Researcher: The target is VapC, a tRNA(fMet)-specific endonuclease from Fibrobacter. The site combines its charged N-terminus, a hydrophobic patch on a helix, and nearby loops and strands. The binder is an antibody Fv.

Target sequence: MDKRFLLDSNLISELSKPQPNTNVLTNIQRFEPLCAISAITLQEALFGIELLPDGSRKNKLKEYVEIVKQKFDVFPYDATAAAYYAEVVAKCNKAGQPRPICDSQIAATALTNDLILVTRNSKDFEPIAKITPLKLENWFEA

Starting design: VH: QITLKESGPTLVKPTQTLTLTCTVSGFSLTSYRVNWIRQPPGKALEWLGVIRKNGKKYYNAAFMSRLTITKDNSKNQVVLTMNNMDPVDTATYYCARSYDRGTHRAFAYWGQGTLVTVSS VL: DIQMTQSPSSLSASVGDRVTITCKASQDIQYFLAWYQQKPGKAPKLLIYDAKNLHTGVPDRFSGSGYGTDFTFTISSLQPEDIATYFCQQELFDPFTFGQGTKLEIK

A model of the two together, with the target as the first chain:
Amino acid sequence: MDKRFLLDSNLISELSKPQPNTNVLTNIQRFEPLCAISAITLQEALFGIELLPDGSRKNKLKEYVEIVKQKFDVFPYDATAAAYYAEVVAKCNKAGQPRPICDSQIAATALTNDLILVTRNSKDFEPIAKITPLKLENWFEA
Amino acid sequence: QITLKESGPTLVKPTQTLTLTCTVSGFSLTSYRVNWIRQPPGKALEWLGVIRKNGKKYYNAAFMSRLTITKDNSKNQVVLTMNNMDPVDTATYYCARSYDRGTHRAFAYWGQGTLVTVSS
Amino acid sequence: DIQMTQSPSSLSASVGDRVTITCKASQDIQYFLAWYQQKPGKAPKLLIYDAKNLHTGVPDRFSGSGYGTDFTFTISSLQPEDIATYFCQQELFDPFTFGQGTKLEIK
Repeated sequence: MDKRFLLDSNLISELSKPQPNTNVLTNIQRFEPLCAISAITLQEALFGIELLPDGSRKNKLKEYVEIVKQKFDVFPYDATAAAYYAEVVAKCNKAGQPRPICDSQIAATALTNDLILVTRNSKDFEPIAKITPLKLENWFEA
Repeated sequence: QITLKESGPTLVKPTQTLTLTCTVSGFSLTSYRVNWIRQPPGKALEWLGVIRKNGKKYYNAAFMSRLTITKDNSKNQVVLTMNNMDPVDTATYYCARSYDRGTHRAFAYWGQGTLVTVSS
Repeated sequence: DIQMTQSPSSLSASVGDRVTITCKASQDIQYFLAWYQQKPGKAPKLLIYDAKNLHTGVPDRFSGSGYGTDFTFTISSLQPEDIATYFCQQELFDPFTFGQGTKLEIK
């Protein structure tokens, strides 16, 4: 299925909670087949797990991440995304608005694959969205 | 000027393979998706599939088993191949592009279309 | 697949009339809906994308509205050149499905 939504880390973290936000759950129920994650989001989740001591908590989170990988396509950070990153972030830097590397890589992945970036932190991406076709949605809000 | 043009045979016999070429101008296939859409006479449009700028492909599940979309970025060509043609596949075939590089799946630029008749 | 149901299937109106066509999606498609005009023997022409945004060069007598499942297309003052068939299309779930069309004629 042609994917439409790129979920960032705060969406994936929210879905691991015992009582996720009701709006997030409603949107996931409706649009899950259209959802994907970036390799950068997967990297963040796996890195956080590797920081934990060995034990049952670490193993449970590894199992959760395997479920996430089975449920969502993982879009790579490839040469096309790197080129888009360079163009967009250079424009932001020249305008006095430097961008964090990881956020910029996630946005470039969304732009390369023509996906809507779903994030709780829309403000963090607005400088990029002002100069690109990037669209943002916040599924924590109604 | 952005243009798309479909070319290929206009008459195909049942069971034969259809091959259509979309030649594009005024934009790069490395920057935009190209879609194939058909319209049977007097009927609604049917989306067949898309090839994305990075070469990733998505097909309408109803045609997936007999449909292939490929492209050559340097030749500005997108190719539709549909196996095992049947008289119900008689339609005007279009290639189409979105209006920008955004998230939209609306089609602003269309080829003129080519009528493909499938009959004995 | 998302079914797109248009109403009415055909319509007759006079020059200067306000024309309204509706489109209903079988599932929530948010704002991801496009409207097209098609004249005989021609490719479709995009009029409206994302439910309400006019495509470049489209006259402002054309408008669209809606969110979720129920969408409306309006011609505020019908002109002779607006004789065509009009289609909605959902832009969210592949296959990107189209309505059956509304044939618009002048009385």

Modeller: All structures and binding changes here come from computation, not measurement. Numbering is sequential along each chain. Binder residues are marked heavy or light; unmarked residues are the target's.

Researcher: What does heavy Y58S/G102V with light F93L/D94G do? Heavy Y58 and light D94 lie against M1 and D2, light F93 covers F31 and L34, and heavy G102 grazes D114 and P133.

Modeller: Computed binding goes down sharply. No reliable pose emerges, so contacts cannot show which edit is responsible.

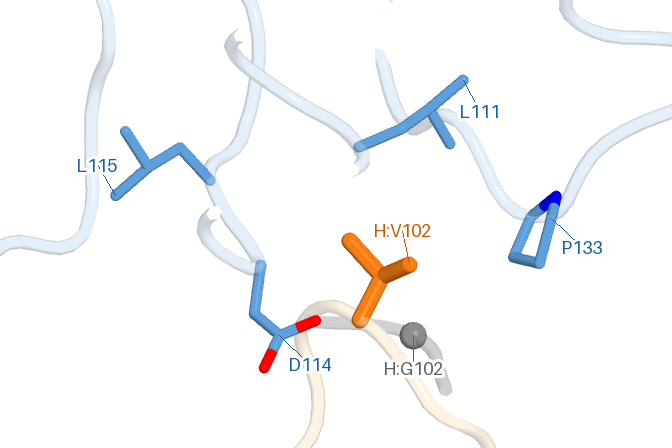
Heavy G102V near D114 and P133, with the old side chain gray, the new orange and target residues blue. Dashes in these pictures mark polar contacts in a single prediction; a bond that most other predictions lack is treated as absent in the text.

Researcher: And heavy R105D with light Y31H? Heavy R105 forms a salt bridge with D2 but sits near the positive R4; light Y31 brushes I116 and E137.

Modeller: The pair is predicted to be harmless, but the start remains the running best. Heavy D105 pairs with R4, and light H31 grazes E137. One salt bridge probably substitutes for another.

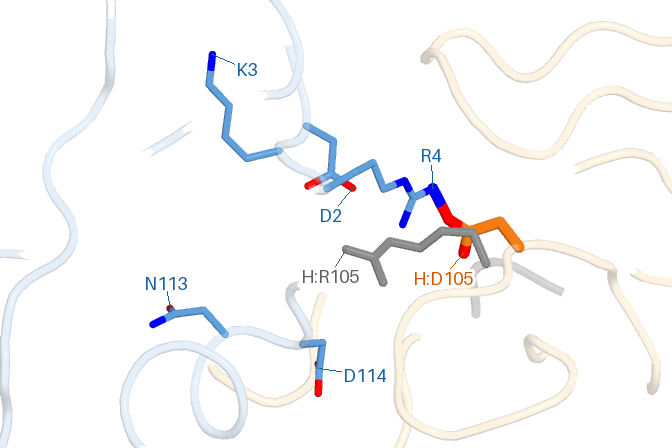
Heavy R105D beside target D2 and R4.

Researcher: What about heavy Y58W/G102R/R105E with light L92W? Heavy Y58 and R105 both contact D2, heavy G102 skims D114, and light L92 nestles among R4, F5, F31 and L34.

Modeller: Predicted affinity is much lower, with no dependable pose. The added bulk may crowd the interface, though no edit can be singled out.

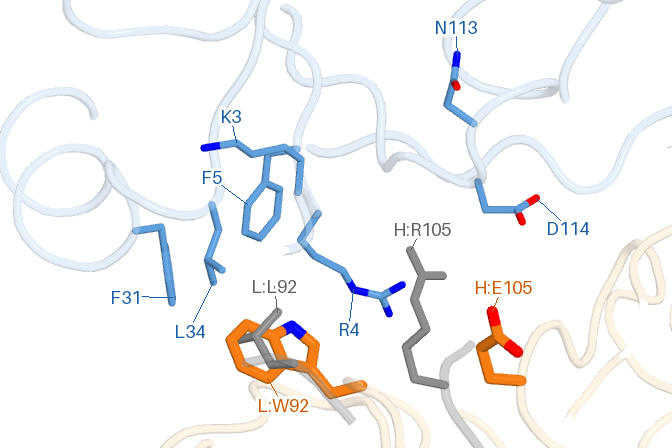
Light L92W and heavy R105E with target R4, F5, F31 and L34.

Researcher: Light L92E/D94N changes that same leucine, plus the aspartate that hydrogen-bonds to the D2 backbone. What follows?

Modeller: It is expected to hurt badly. The pose is uncertain, but placing a charge against hydrophobic F5, F31 and L34 could be costly.

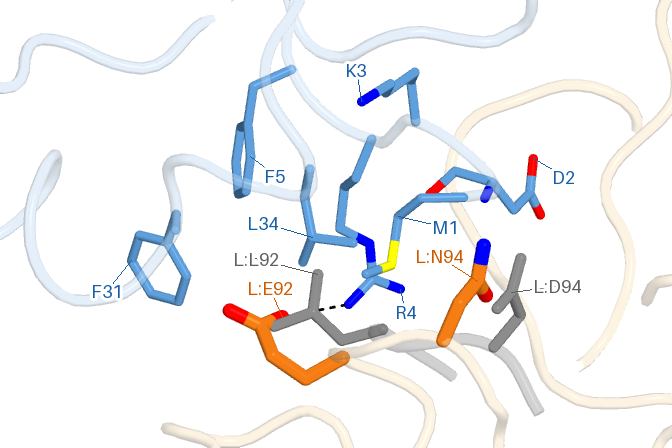
Light L92E/D94N near target D2, F5, F31 and L34.

Researcher: How about heavy Y58K with light Q30M/L92M/D94V? Heavy Y58 and light D94 meet M1 and D2, while light Q30 and L92 share F31.

Modeller: This is predicted to diminish binding. Both methionines reach F5 and F31, but heavy K58 only grazes the N-terminus, and light V94 touches D2 without the hydrogen bond. A looser hold there may contribute.

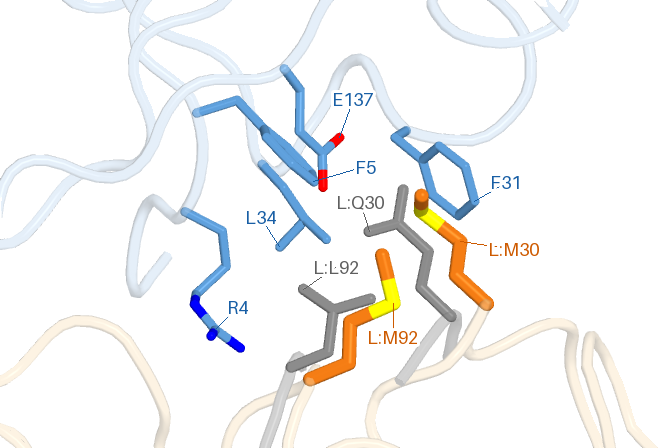
Light Q30M/L92M around target F5, F31 and L34.

Researcher: And heavy T103P alone? This CDR-H3 threonine rests on D114, L115 and I116, and its backbone hydrogen-bonds to R4.

Modeller: Computed binding goes up, making this the running best. Proline keeps the R4 bond and lies against I116 and K135, while light Q30 gains a hydrogen bond to E137. The ring restricts the backbone and may steady a suitable loop shape.

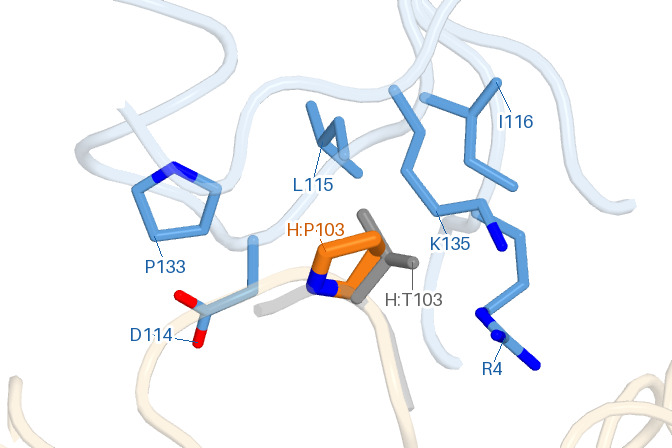
Heavy T103P among target R4, I116 and K135.

Researcher: On that design, what does light L92M do? The leucine contacts R4, F5, F31 and L34, with a backbone hydrogen bond to R4.

Modeller: It is predicted to be harmful. Methionine retains that bond and the hydrophobic neighbours but no longer packs against R4, and heavy R52 loses its salt bridge to D2. Branched leucine probably fits better than a flexible, unbranched chain.

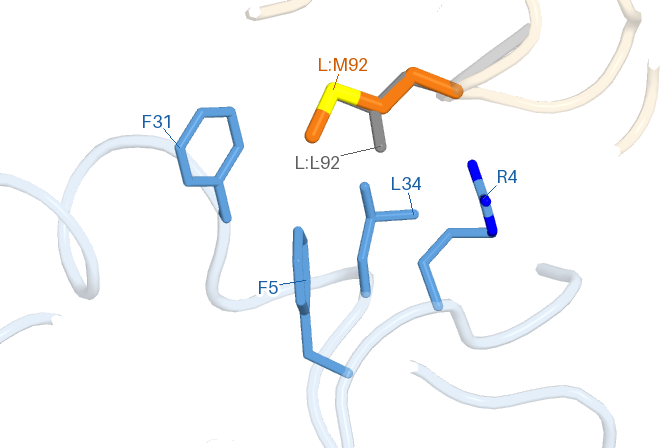
Light L92M facing target R4, F5, F31 and L34.

Researcher: Consider light Q30R/D94T. The glutamine touches F31 and bonds to E137; the aspartate touches M1 and bonds to the D2 backbone.

Modeller: Predicted affinity is higher, and both edits join the running best. Light R30 stays on F31 and forms a salt bridge with E137, while light T94 preserves the backbone bond. The new charge pair is a plausible cause, although neither edit is isolated.

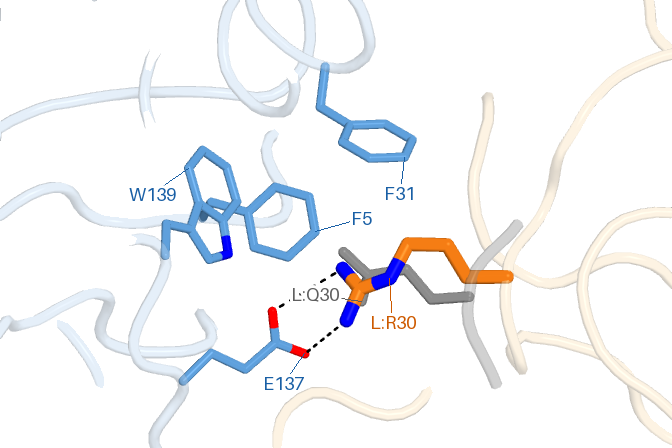
Light Q30R beside target F31 and E137.

Researcher: What of heavy R52F/Y58N with light F93L/F96Y? Heavy R52 now only skims F75 and N113, and heavy Y58 covers M1 and D2. Light F93 meets F31 and L34, and light F96 grazes D2 and R4.

Modeller: Together they are predicted to boost binding, and all are carried forward. Heavy F52 rests on D2, heavy N58 on M1 and light L93 on L34, while light Y96 hydrogen-bonds to D2. A better fit around D2, including the added hydroxyl, may explain the shared gain.

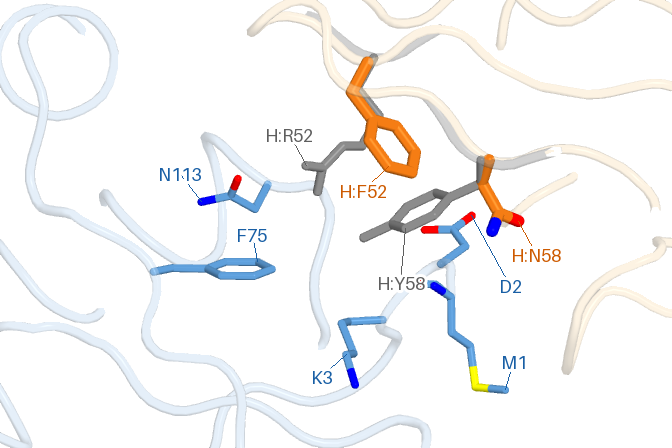
Heavy R52F/Y58N near target M1, D2 and N113.

Researcher: And light L93A, shortening the leucine that touches L34?

Modeller: Computed binding is about level, so the running best keeps leucine. Alanine still reaches L34, suggesting that a small side chain suffices.

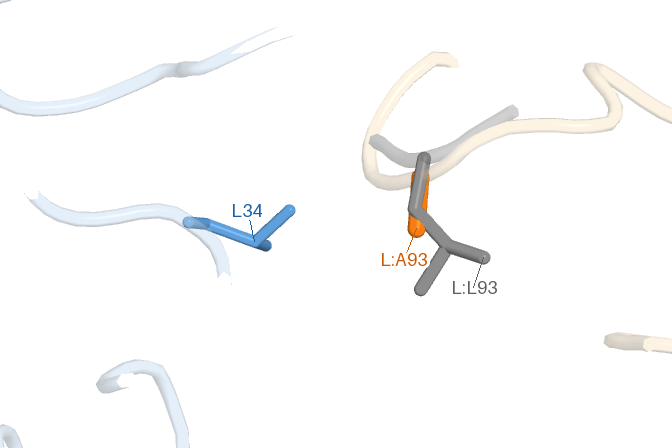
Light L93A next to target L34.

Researcher: What happens with light E91D? The glutamate's backbone hydrogen-bonds to R4.

Modeller: The edit is predicted to be harmless, and is not kept. Aspartate makes the same backbone bond, so side-chain length probably matters little.

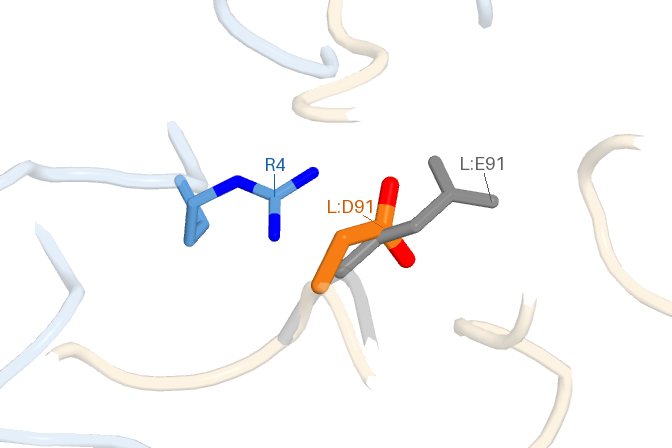
Light E91D alongside target R4.

Researcher: How does heavy H104S fare? The histidine has only a glancing contact with R4.

Modeller: It is expected neither to help nor to hurt, and histidine stays. Serine makes no lasting target contact, so this position seems to contribute little.

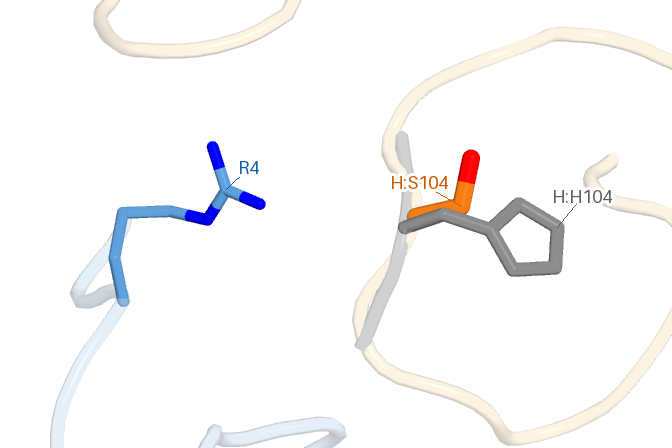
Heavy H104S with target R4.

Researcher: Suppose heavy N58Y accompanies light L93A. The asparagine touches M1, and the leucine L34.

Modeller: Predicted affinity is essentially unchanged, as is the running best. Tyrosine spans M1 and D2 and alanine holds L34, but heavy R33 loses a salt bridge to D2. Gains and losses may cancel.

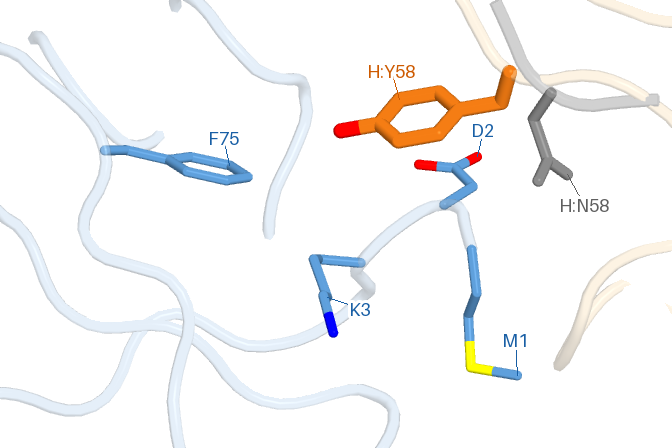
Heavy N58Y by target M1 and D2.

Researcher: What about heavy R101S/R105G with light L93G/Y96R? Heavy R101 leans on Y84; heavy R105 pairs with D2, touches R4 and bonds to the K3 and D114 backbones. Light L93 touches L34, and light Y96 bonds to D2.

Modeller: Computed binding goes down steeply. Light R96 forms a salt bridge with D2 but sits near the like-charged R4, and the serine and both glycines scarcely reach the target. Lost packing, lost hydrogen bonds and floppier loops could all contribute.

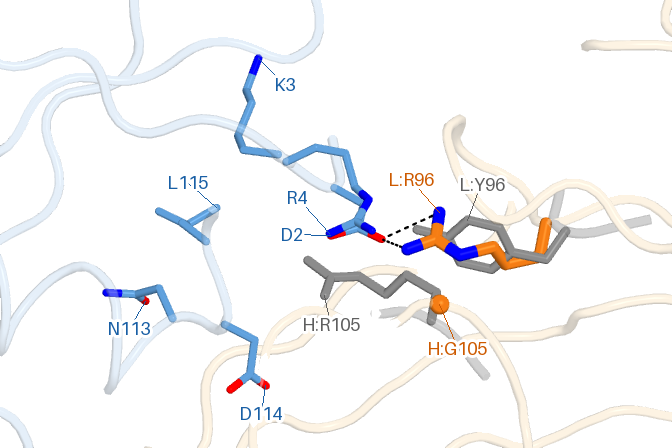
Heavy R105G and light Y96R around target D2, K3, R4 and D114.

Researcher: And heavy F52R/D100G with light H55Q/Y96F? Heavy F52 rests on D2 and heavy D100 on P133. Light Y96 bonds to D2, while light H55 has no stable target contact.

Modeller: The combination is expected to hurt, and is dropped. Heavy R52 makes a salt bridge with D2, but light F96 cannot supply the hydroxyl bond, and neither heavy G100 nor light Q55 engages the target. The bridge apparently fails to offset the losses.

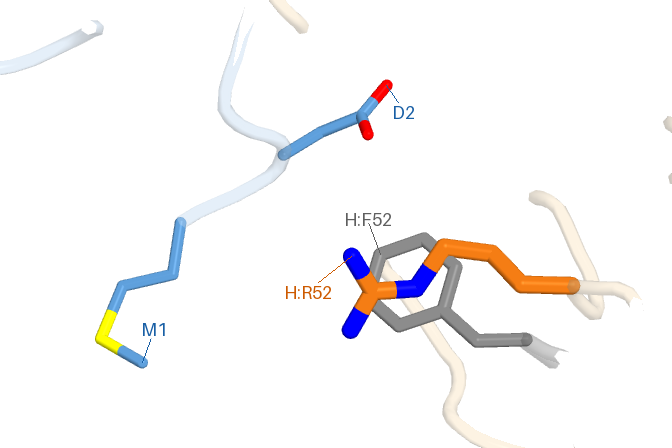
Heavy F52R near target M1 and D2.

Researcher: Which design is best overall?

Modeller: The one carrying heavy R52F/Y58N/T103P and light Q30R/F93L/D94T/F96Y. Its predicted affinity is far higher than the start's, and its interface is modelled with confidence.

Final design: VH: QITLKESGPTLVKPTQTLTLTCTVSGFSLTSYRVNWIRQPPGKALEWLGVIFKNGKKNYNAAFMSRLTITKDNSKNQVVLTMNNMDPVDTATYYCARSYDRGPHRAFAYWGQGTLVTVSS VL: DIQMTQSPSSLSASVGDRVTITCKASQDIRYFLAWYQQKPGKAPKLLIYDAKNLHTGVPDRFSGSGYGTDFTFTISSLQPEDIATYFCQQELLTPYTFGQGTKLEIK

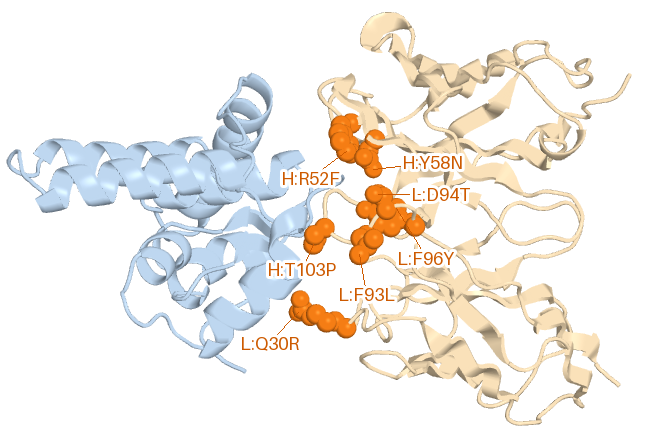
The final complex, with the target pale blue, the binder pale orange and side chains that differ from the start as orange spheres.

Researcher: So what does this target want from a binder?

Modeller: The predictions most directly favor proline at heavy 103, against I116 and K135, and leucine at light 92, against F31 and L34. From combined edits, they also favor arginine at light 30 for E137, threonine at light 94, and heavy F52 and light Y96 around D2. Heavy R33 and K53 supply positive charge for D114, while light D28 and D50 meet target R30 and K135.

Heavy 105 appears to accept either arginine for D2 or aspartate for R4, and light 91, light 93 and heavy 104 tolerate smaller side chains. The predictions argue against methionine at light 92 and, less certainly, against charge or extra bulk there, or stripping several contacts from the target's N-terminus at once.